# Editing a nanobody against a Rhizobium response regulatory protein

The target is a response regulatory domain-containing protein from Rhizobium.

Target sequence: MRILLVEDNILLGGALQEHLSSMGWDVIWVTGYRLGADILCRMSFDIICLDRRLPDGDGFDLLRRGLARCPTIIMSAFDQLSDRLEAKRLGAADYLIKPFRLEKLTHRIGLLAGLEPSRVPALSPSRP

Starting nanobody, numbered sequentially: DVQLVESGGGLVQPGGSLRLSCAYSGSSVRFVALDWYRQAPGKERELVAGILLDEYAYADSTNYADSVKGRFTISRDSAKNTVYLQMNSLKPEDTAVYYCNAIAQRSRPLYAYWGQGTQVTVSS

Predicted starting complex, target first:
């Protein structure tokens, strides 16, 4: 399974890449909008994990341009209903509010990839 | 380090041919794509041709600017870590500095890397 990670925060992006790779998934990580758009024009992905705020653009514009052709999880610090509704209108498959545990992301990816329930990474019940 | 070394530029008459080479290398580097760009005097740098190197993709994925389709061919020799641009039926408007560009992942996120460029001059 190939995942595009679009995340400009080096610490979070590094932790995400390492964690997702530990699941045996192939992770391509970009830190900006322009390189993300270029890569999406040239490669196929099974899942996209997409930060809304990028140093050189708005992550939602990848959806608006139709470049995200697979299930896309938005990762955002913005917890407004209007932002969630806009993500849904643009075709995002999920919307995660930062901060979130890494296991929450892998669980959501497993569900979107159609993994058997026994193989979906568990969400920790001790954290919201 | 990622290194890109272009060669093969020169002076050629209209209708002639040249083959550009870009040797790409790097310790612990995953190369994803190699592209040729060109920049004519007073103009913006523009994509000429690109090739996807990712071993997880289907067959090679190449793309071309409309102005060069049918005349230029991008290809790769993975044994030599070299990408070529075969340029046929050259025109004066093809005169530019040609740059190799790589999209590569060293140990963390992908980055774009540029070569120094090689001059191509097509003069009647």
């Amino acid at each position: 399974m190939r995942i595009l990670l679009v995340e400009d925060n080096i610490l979070l992006g590094g932790a995400l890449q390492e964690h997702l790779s530990s699941m045996g998934w192939d992770v391509i990580w970009v830190t900006g909008y322009r390189l993300g758009a270029d890569i999406l024009c040239r490669m196929s992905f099974d899942i996209i994990c997409l930060d809304r705020r990028l140093p050189d653009g708005d992550g939602f514009d990848l959806l608006r341009r139709g470049l995200a052709r697979c299930p896309t999880i938005i990762m955002s610090a913005f917890d407004q209903l209007s932002d969630r509704l806009e993500a849904k209108r643009l075709g995002a498959a999920d919307y995660l509010i930062k901060p979130f545990r890494l296991e929450k992301l892998t669980h959501r990816i497993g569900l979107l990839a159609g993994l058997e329930p026994s193989r979906v990474p568990a969400l920790s019940p001790s954290r919201p | 380090d990622v290194q890109l070394v272009e060669s093969g530029g020169g002076l050629v008459q209209p209708g002639g041919s040249l083959r550009l080479s870009c040797a790409y290398s790097g310790s612990s580097v995953r190369f994803v794509a190699l592209d040729w760009y060109r920049q004519a005097p007073g103009k913006e740098r523009e994509l000429v041709a690109g090739i996807l190197l990712d071993e997880y993709a289907y067959a090679d994925s190449t793309n071309y600017a409309d102005s060069v389709k049918g005349r230029f061919t991008i290809s790769r020799d993975s044994a030599k870590n070299t990408v070529y641009l075969q340029m046929n039926s050259l025109k004066p408007e093809d005169t530019a500095v040609y740059y190799c560009n790589a999209i590569a992942q060293r140990s963390r996120p992908l980055y774009a890397y540029w070569g120094q460029g090689t001059q191509v001059t097509v003069s009647s």

All structures and outcomes here are computed predictions, untested in the lab.

## Trial 1: Y56L and L110R

The binder's Tyr56, in CDR2, rests against target Arg2 and Asp26. Its Leu110, in CDR3, contacts target Ile28, Val30 and Ile39 and shares a backbone hydrogen bond with Trp29. What happens with leucine at 56 and arginine at 110?

Predicted binding is far weaker, so the starting design remains the template for further edits. No reliable pose emerges, but placing a charge among hydrophobic side chains is a plausible cost.

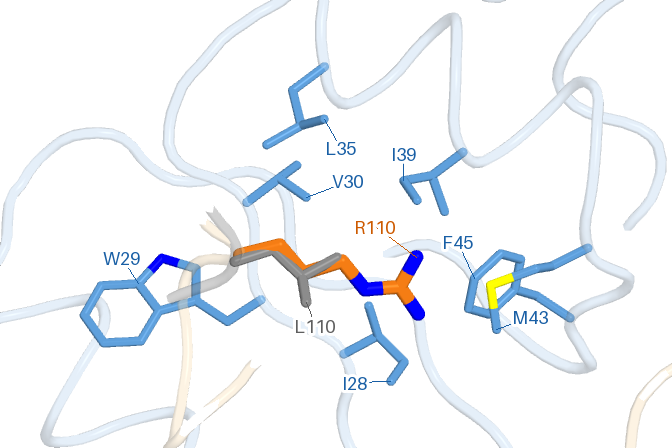
L110R overlaid on the earlier pose near target Ile28, Val30 and Ile39, with the old side chain gray, the new one orange and target residues blue. Only one of the repeated predictions is pictured each time, with dashes for its possible hydrogen bonds; the text goes by what most predictions agree on, which may be fewer bonds.

## Trial 2: L52V, I103V, L110F and Y111V

In CDR2, Leu52 touches target Met43. In CDR3, Ile103 sits on target Leu35 and Ile39, Leu110 lies along the Trp29 strand, and Tyr111 grazes Leu35. How do three valines and a phenylalanine fare?

The combination is predicted to be harmful. Val52 and Val111 keep their contacts, but Val103 hardly reaches the target helix, and Phe110 loses Val30 and Ile39. Looser hydrophobic packing may be responsible.

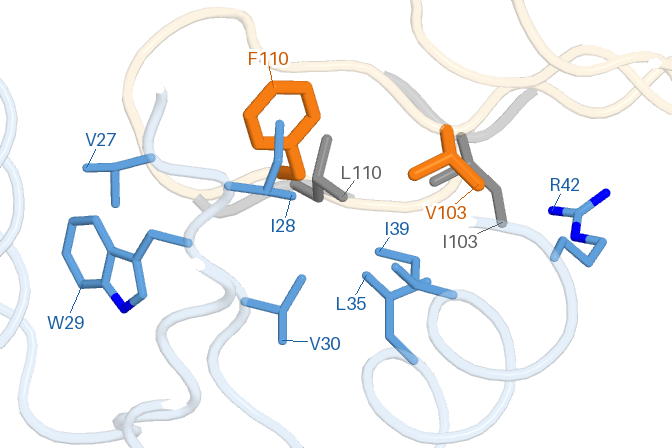
L110F and I103V beside target Ile28, Trp29, Leu35 and Ile39.

## Trial 3: L52Y

What if Leu52 alone, next to target Met43, becomes tyrosine?

This variant is predicted to bind much more weakly. There is no dependable pose to inspect, though the ring may be too bulky for the space.

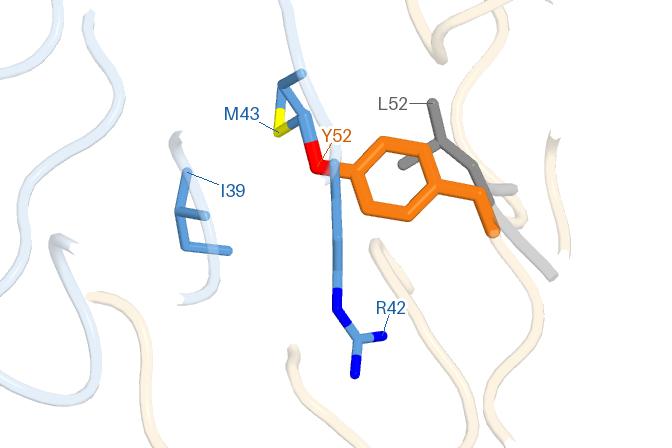
L52Y with target Ile39, Arg42 and Met43.

## Trial 4: I51Y and Y56R

Ile51 in CDR2 brushes target Arg42, while Tyr56 lies on target Arg2 and Asp26. What do tyrosine at 51 and arginine at 56 do?

They are predicted to be helpful, and both enter the template. Arg56 forms a salt bridge with target Asp46 and hydrogen bonds with Ser44, which may outweigh sitting near the positive Arg2. Tyr51 still only brushes Arg42, but binder Leu52 and Tyr58 gain contacts with that arginine, so either edit could contribute.

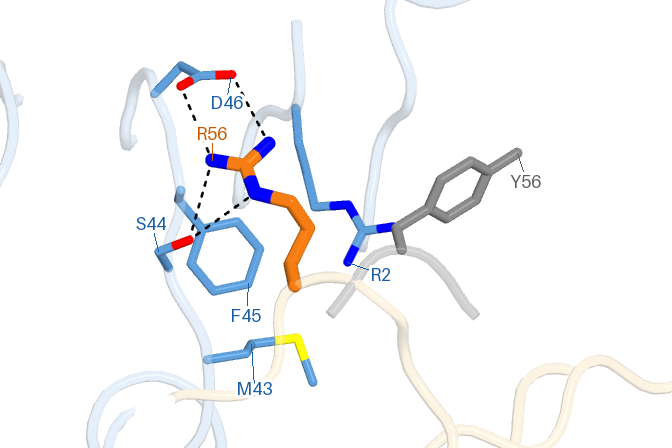
Y56R near target Arg2, Ser44 and Asp46, with the old binder overlaid on the new pose.

## Trial 5: A112E

Ala112 in CDR3 has no lasting contact with the target. Does a glutamate change anything?

The design is predicted to bind more tightly, and the edit is kept. The longer, negative side chain reaches target Arg34, and that salt bridge probably explains the gain.

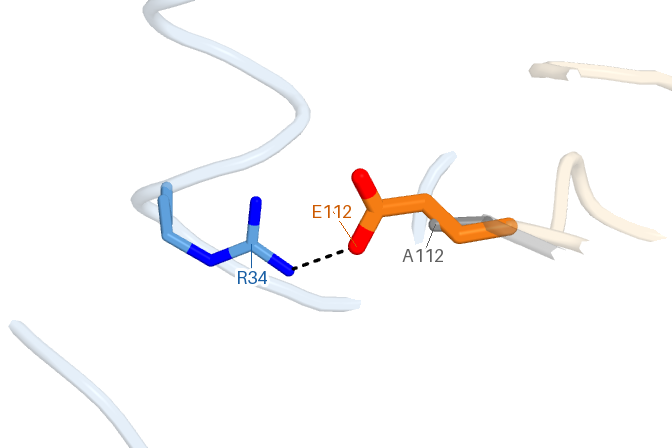
A112E with target Arg34.

## Trial 6: R108G

Arg108 in CDR3 leans on target Gly14 and Trp29, hydrogen bonds to the Gly14 backbone and pairs with Glu18. What follows from removing its side chain?

Predicted binding tightens, and Gly108 joins the template. Its backbone hydrogen bonds to target Gln17. The contacts alone don't explain the gain; perhaps glycine lets the loop settle with less strain.

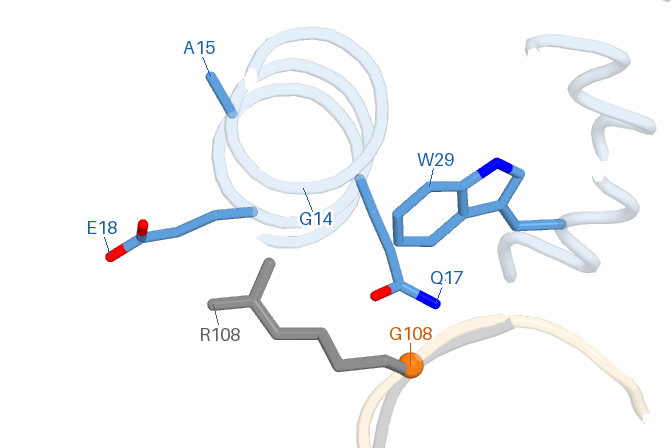
R108G among target Gly14, Gln17, Glu18 and Trp29.

## Trial 7: V32I and L110Y

Val32 in CDR1 touches target Met43, and Leu110 meets target Ile28, Val30 and Ile39. What if both grow?

The pair is predicted to be harmless, with no gain, so the template stands. Ile32 only skims Ile39 and Met43. Tyr110 retains Ile28 and the backbone bond to Trp29, which may be enough here.

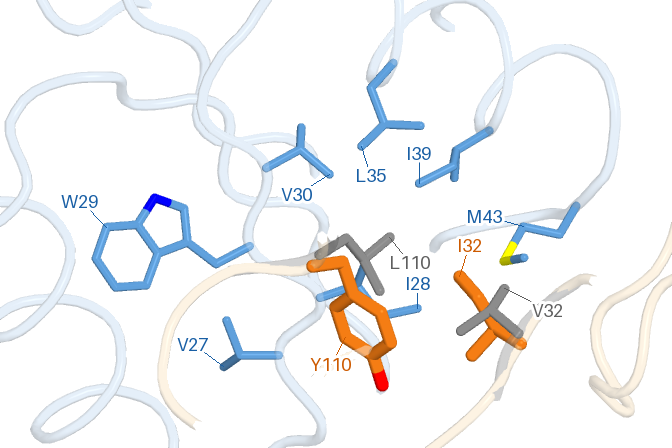
L110Y and V32I with target Ile28, Trp29, Ile39 and Met43.

## Trial 8: V32P and Y58Q

Val32 contacts target Met43, while Tyr58 in CDR2 covers target Cys41 through Ser44 and bonds to the Arg42 backbone. How do proline at 32 and glutamine at 58 compare?

They are predicted to be very harmful. Gln58 has no stable contact, whereas Pro32 sits against Ile39 and Met43. The cause could be the lost ring, or proline's rigid backbone distorting CDR1.

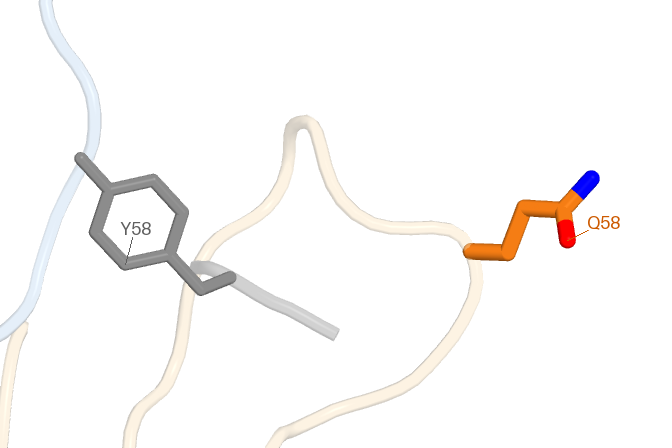
Y58Q, with the old binder overlaid on the new pose.

## Trial 9: Y58A and Y111L

Tyr58 spans that same stretch, and Tyr111 lightly touches target Ile10 and Leu35. What happens without either ring?

Predicted binding is about the same, and the template is unchanged. Neither new residue holds a contact. Tyr58 therefore looks dispensable despite its broad footprint, which shifts suspicion in the previous trial toward Pro32.

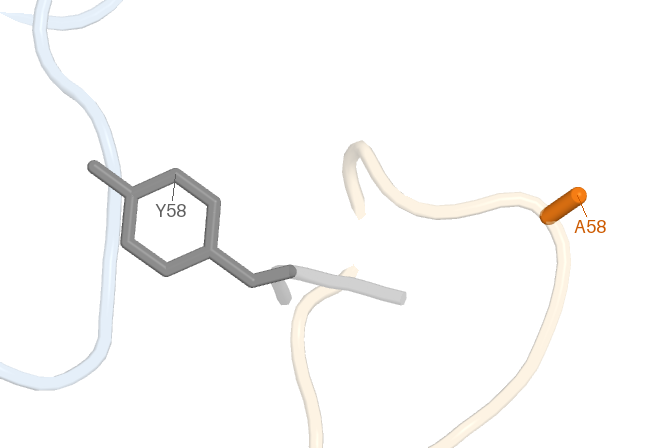
Y58A, with the old binder overlaid on the new pose.

## Trial 10: I103M, S107P, P109M and L110G

Within CDR3, Ile103 contacts target Leu35 and Ile39, Ser107 grazes Gln17, Pro109 rests on Trp29 and Thr31, and Leu110 bonds to the Trp29 backbone. What comes of changing all four?

Much weaker binding is predicted. Met103 keeps its partners and adds target Val30, and Pro107 still grazes Gln17. Met109 and Gly110, however, make only faint contact, and the backbone bond disappears. The loop has probably lost its hold on the target strand.

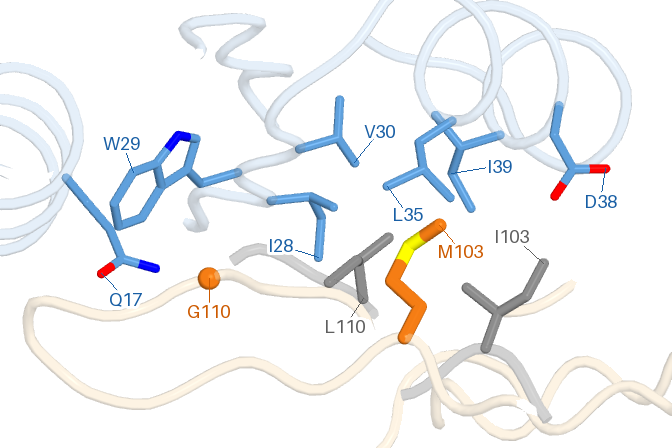
I103M and L110G near target Trp29, Val30, Leu35 and Ile39.

## Trial 11: V32A and R56Q

Val32 rests on target Met43, and Arg56 engages target Ser44 and Asp46. What is the effect of shortening one and neutralizing the other?

The variant is predicted to bind far more weakly. Ala32 falls out of contact, and Gln56 turns to target Asp26, giving up Ser44 and the Asp46 salt bridge. Either loss could matter.

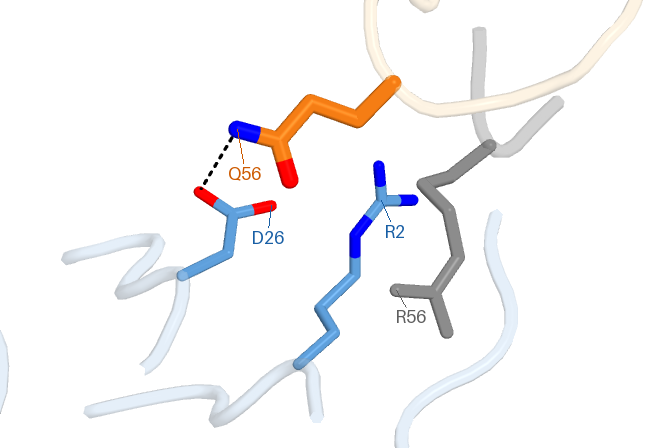
R56Q near target Arg2 and Asp26, with the old binder overlaid on the new pose.

## Trial 12: R56T and Y111K

Suppose Arg56, partner of target Asp46, becomes threonine, and Tyr111, at the edge of target Ile10 and Leu35, becomes lysine. What then?

Together they are predicted to be harmful. Thr56 hydrogen bonds to target Arg2 but loses Ser44 and Asp46, while Lys111 just reaches Leu35. The missing salt bridge is again a suspect.

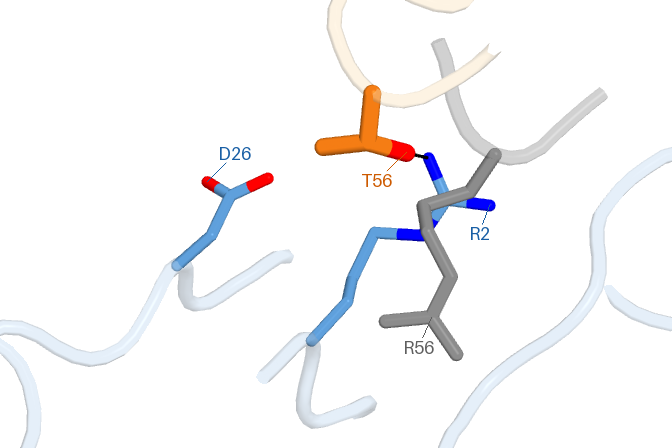
R56T near target Arg2 and Asp26, with the old binder overlaid on the new pose.

## Trial 13: Y58P and L110V

Tyr58 lies across target Cys41 through Ser44, and Leu110 reaches target Ile28, Val30 and Ile39. How do smaller residues fare?

Predicted binding hardly changes, and the template stays. Pro58 loses contact, while Val110 leans on target Trp29 and preserves the backbone bond. That bond may matter more than leucine's particular packing.

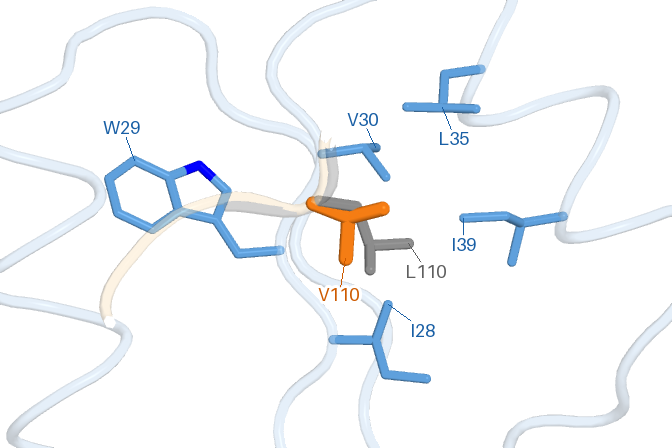
L110V with target Ile28, Trp29, Val30 and Ile39.

## Trial 14: D35M

Asp35 in CDR1 forms a salt bridge with target Arg42 but sits near the negative Asp38. What does an uncharged methionine do?

This single edit is predicted to be very harmful. Met35 touches Arg42 but cannot pair with its charge. The salt bridge appears to be worth much more than relief from Asp38.

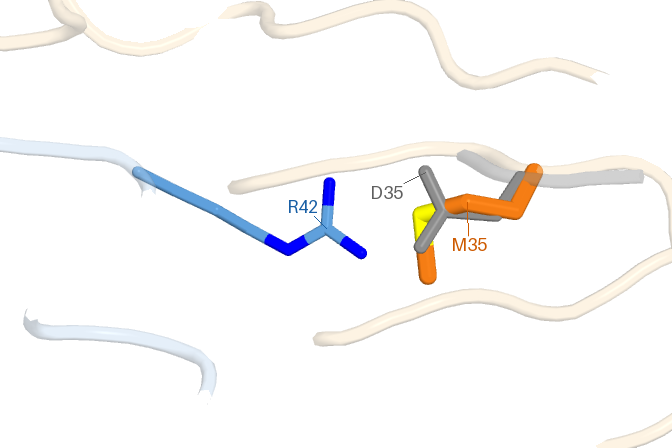
D35M with target Arg42.

## Trial 15: V32I, L52V, L110Y and Y111L

Val32 contacts target Met43, Leu52 meets target Arg42 and Met43, Leu110 lines the Trp29 strand, and Tyr111 brushes Ile10 and Leu35. Each edit has appeared before, but how do they behave together?

The combination is predicted to bind more tightly and becomes the template. Ile32 now settles against Ile39 and Met43, Val52 keeps Arg42, Tyr110 holds Ile28 and the backbone bond, and Leu111 grazes Leu35. Since V32I with L110Y made no difference earlier, the smaller Val52 may be making room for Ile32 at Met43.

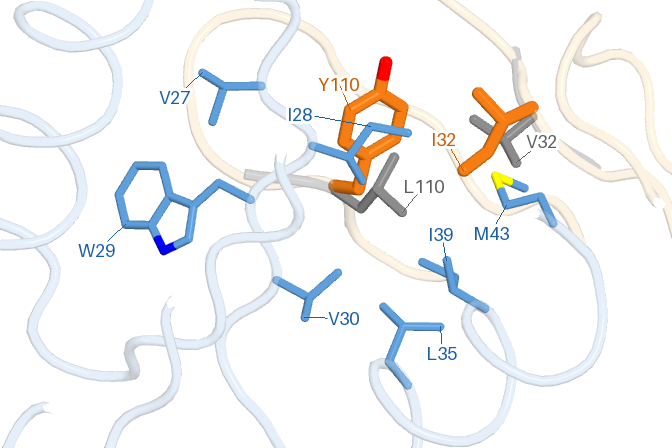
L110Y and V32I beside target Ile28, Trp29, Ile39 and Met43.

## Trial 16: L111Y

Leu111 only skims target Leu35. Does restoring tyrosine matter?

The reversal is predicted to be neutral, so leucine stays. Tyr111 makes glancing contacts with target Ile10, Thr31 and Leu35, suggesting that this position contributed little to the preceding gain.

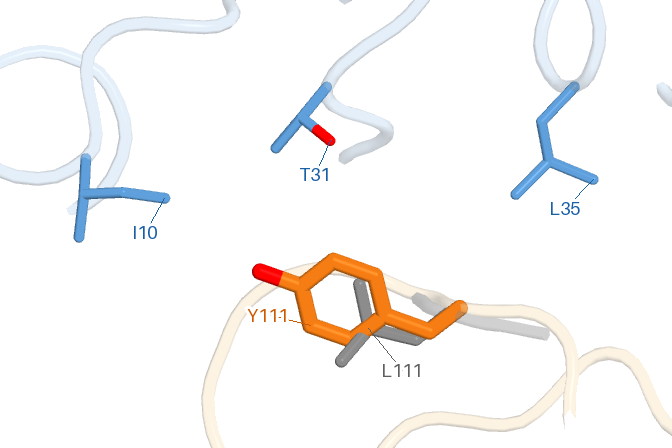
L111Y with target Ile10, Thr31 and Leu35.

## Trial 17: Y110F

Tyr110 rests on target Ile28 and bonds to the Trp29 backbone. What if its hydroxyl goes?

Predicted binding is essentially unchanged, and the template keeps tyrosine. Phe110 makes the same contacts, so the hydroxyl seems unimportant.

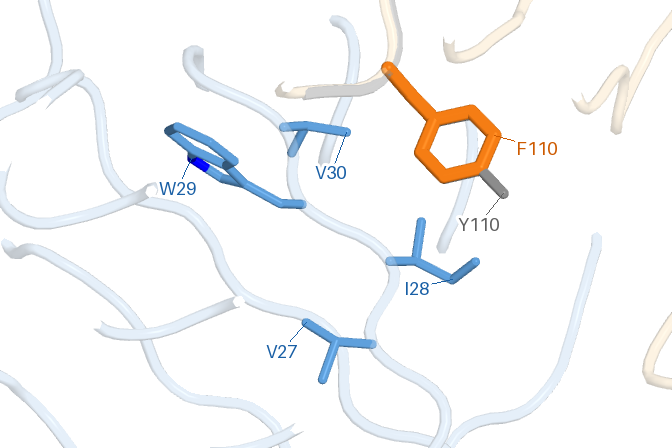
Y110F along target Val27, Ile28, Trp29 and Val30.

## The design with V32I, I51Y, L52V, Y56R, R108G, L110Y, Y111L and A112E

The best design comes from trial 15 and is predicted to bind far more tightly than the starting nanobody.

Its sequence: DVQLVESGGGLVQPGGSLRLSCAYSGSSVRFIALDWYRQAPGKERELVAGYVLDERAYADSTNYADSVKGRFTISRDSAKNTVYLQMNSLKPEDTAVYYCNAIAQRSGPYLEYWGQGTQVTVSS

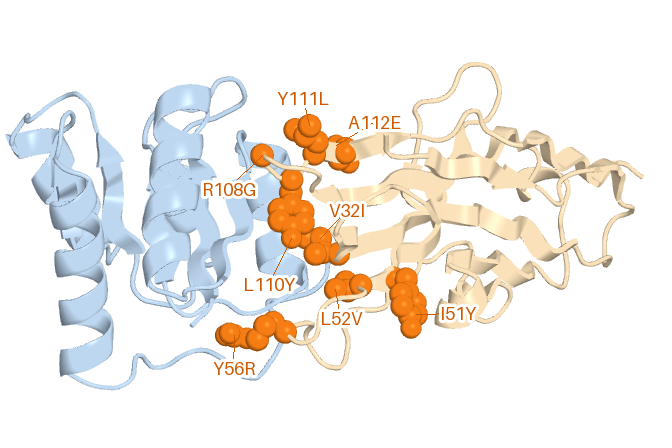
The final complex, with the target pale blue, the binder pale orange and side chains that differ from the start as orange spheres.

## What this target wants from a binder

The predictions favor matched charges around a hydrophobic patch. The clearest evidence is for acidic binder residues: Asp35 facing target Arg42, and Glu112 facing target Arg34. Arginine at 56, facing target Asp46 and Ser44, also looks valuable, although that position never changes alone. Binder Arg30 and Asp54, never edited, pair with target Asp26 and Arg2.

Against target Leu35, Ile39, Arg42 and Met43, the models favor medium-sized aliphatic side chains, with Ile32, Val52 and Ile103 in the best combination. In CDR3, they favor glycine at 108 and a backbone bond from position 110 to target Trp29, with Pro109 alongside. Leucine, valine, tyrosine and phenylalanine at 110 all preserve that bond. Positions 58 and 111 appear more forgiving.

The predictions argue most directly against tyrosine at 52 and trading Asp35 for a hydrophobic residue. Combined edits also cast doubt on proline or alanine at 32, valine at 103, and arginine or glycine at 110.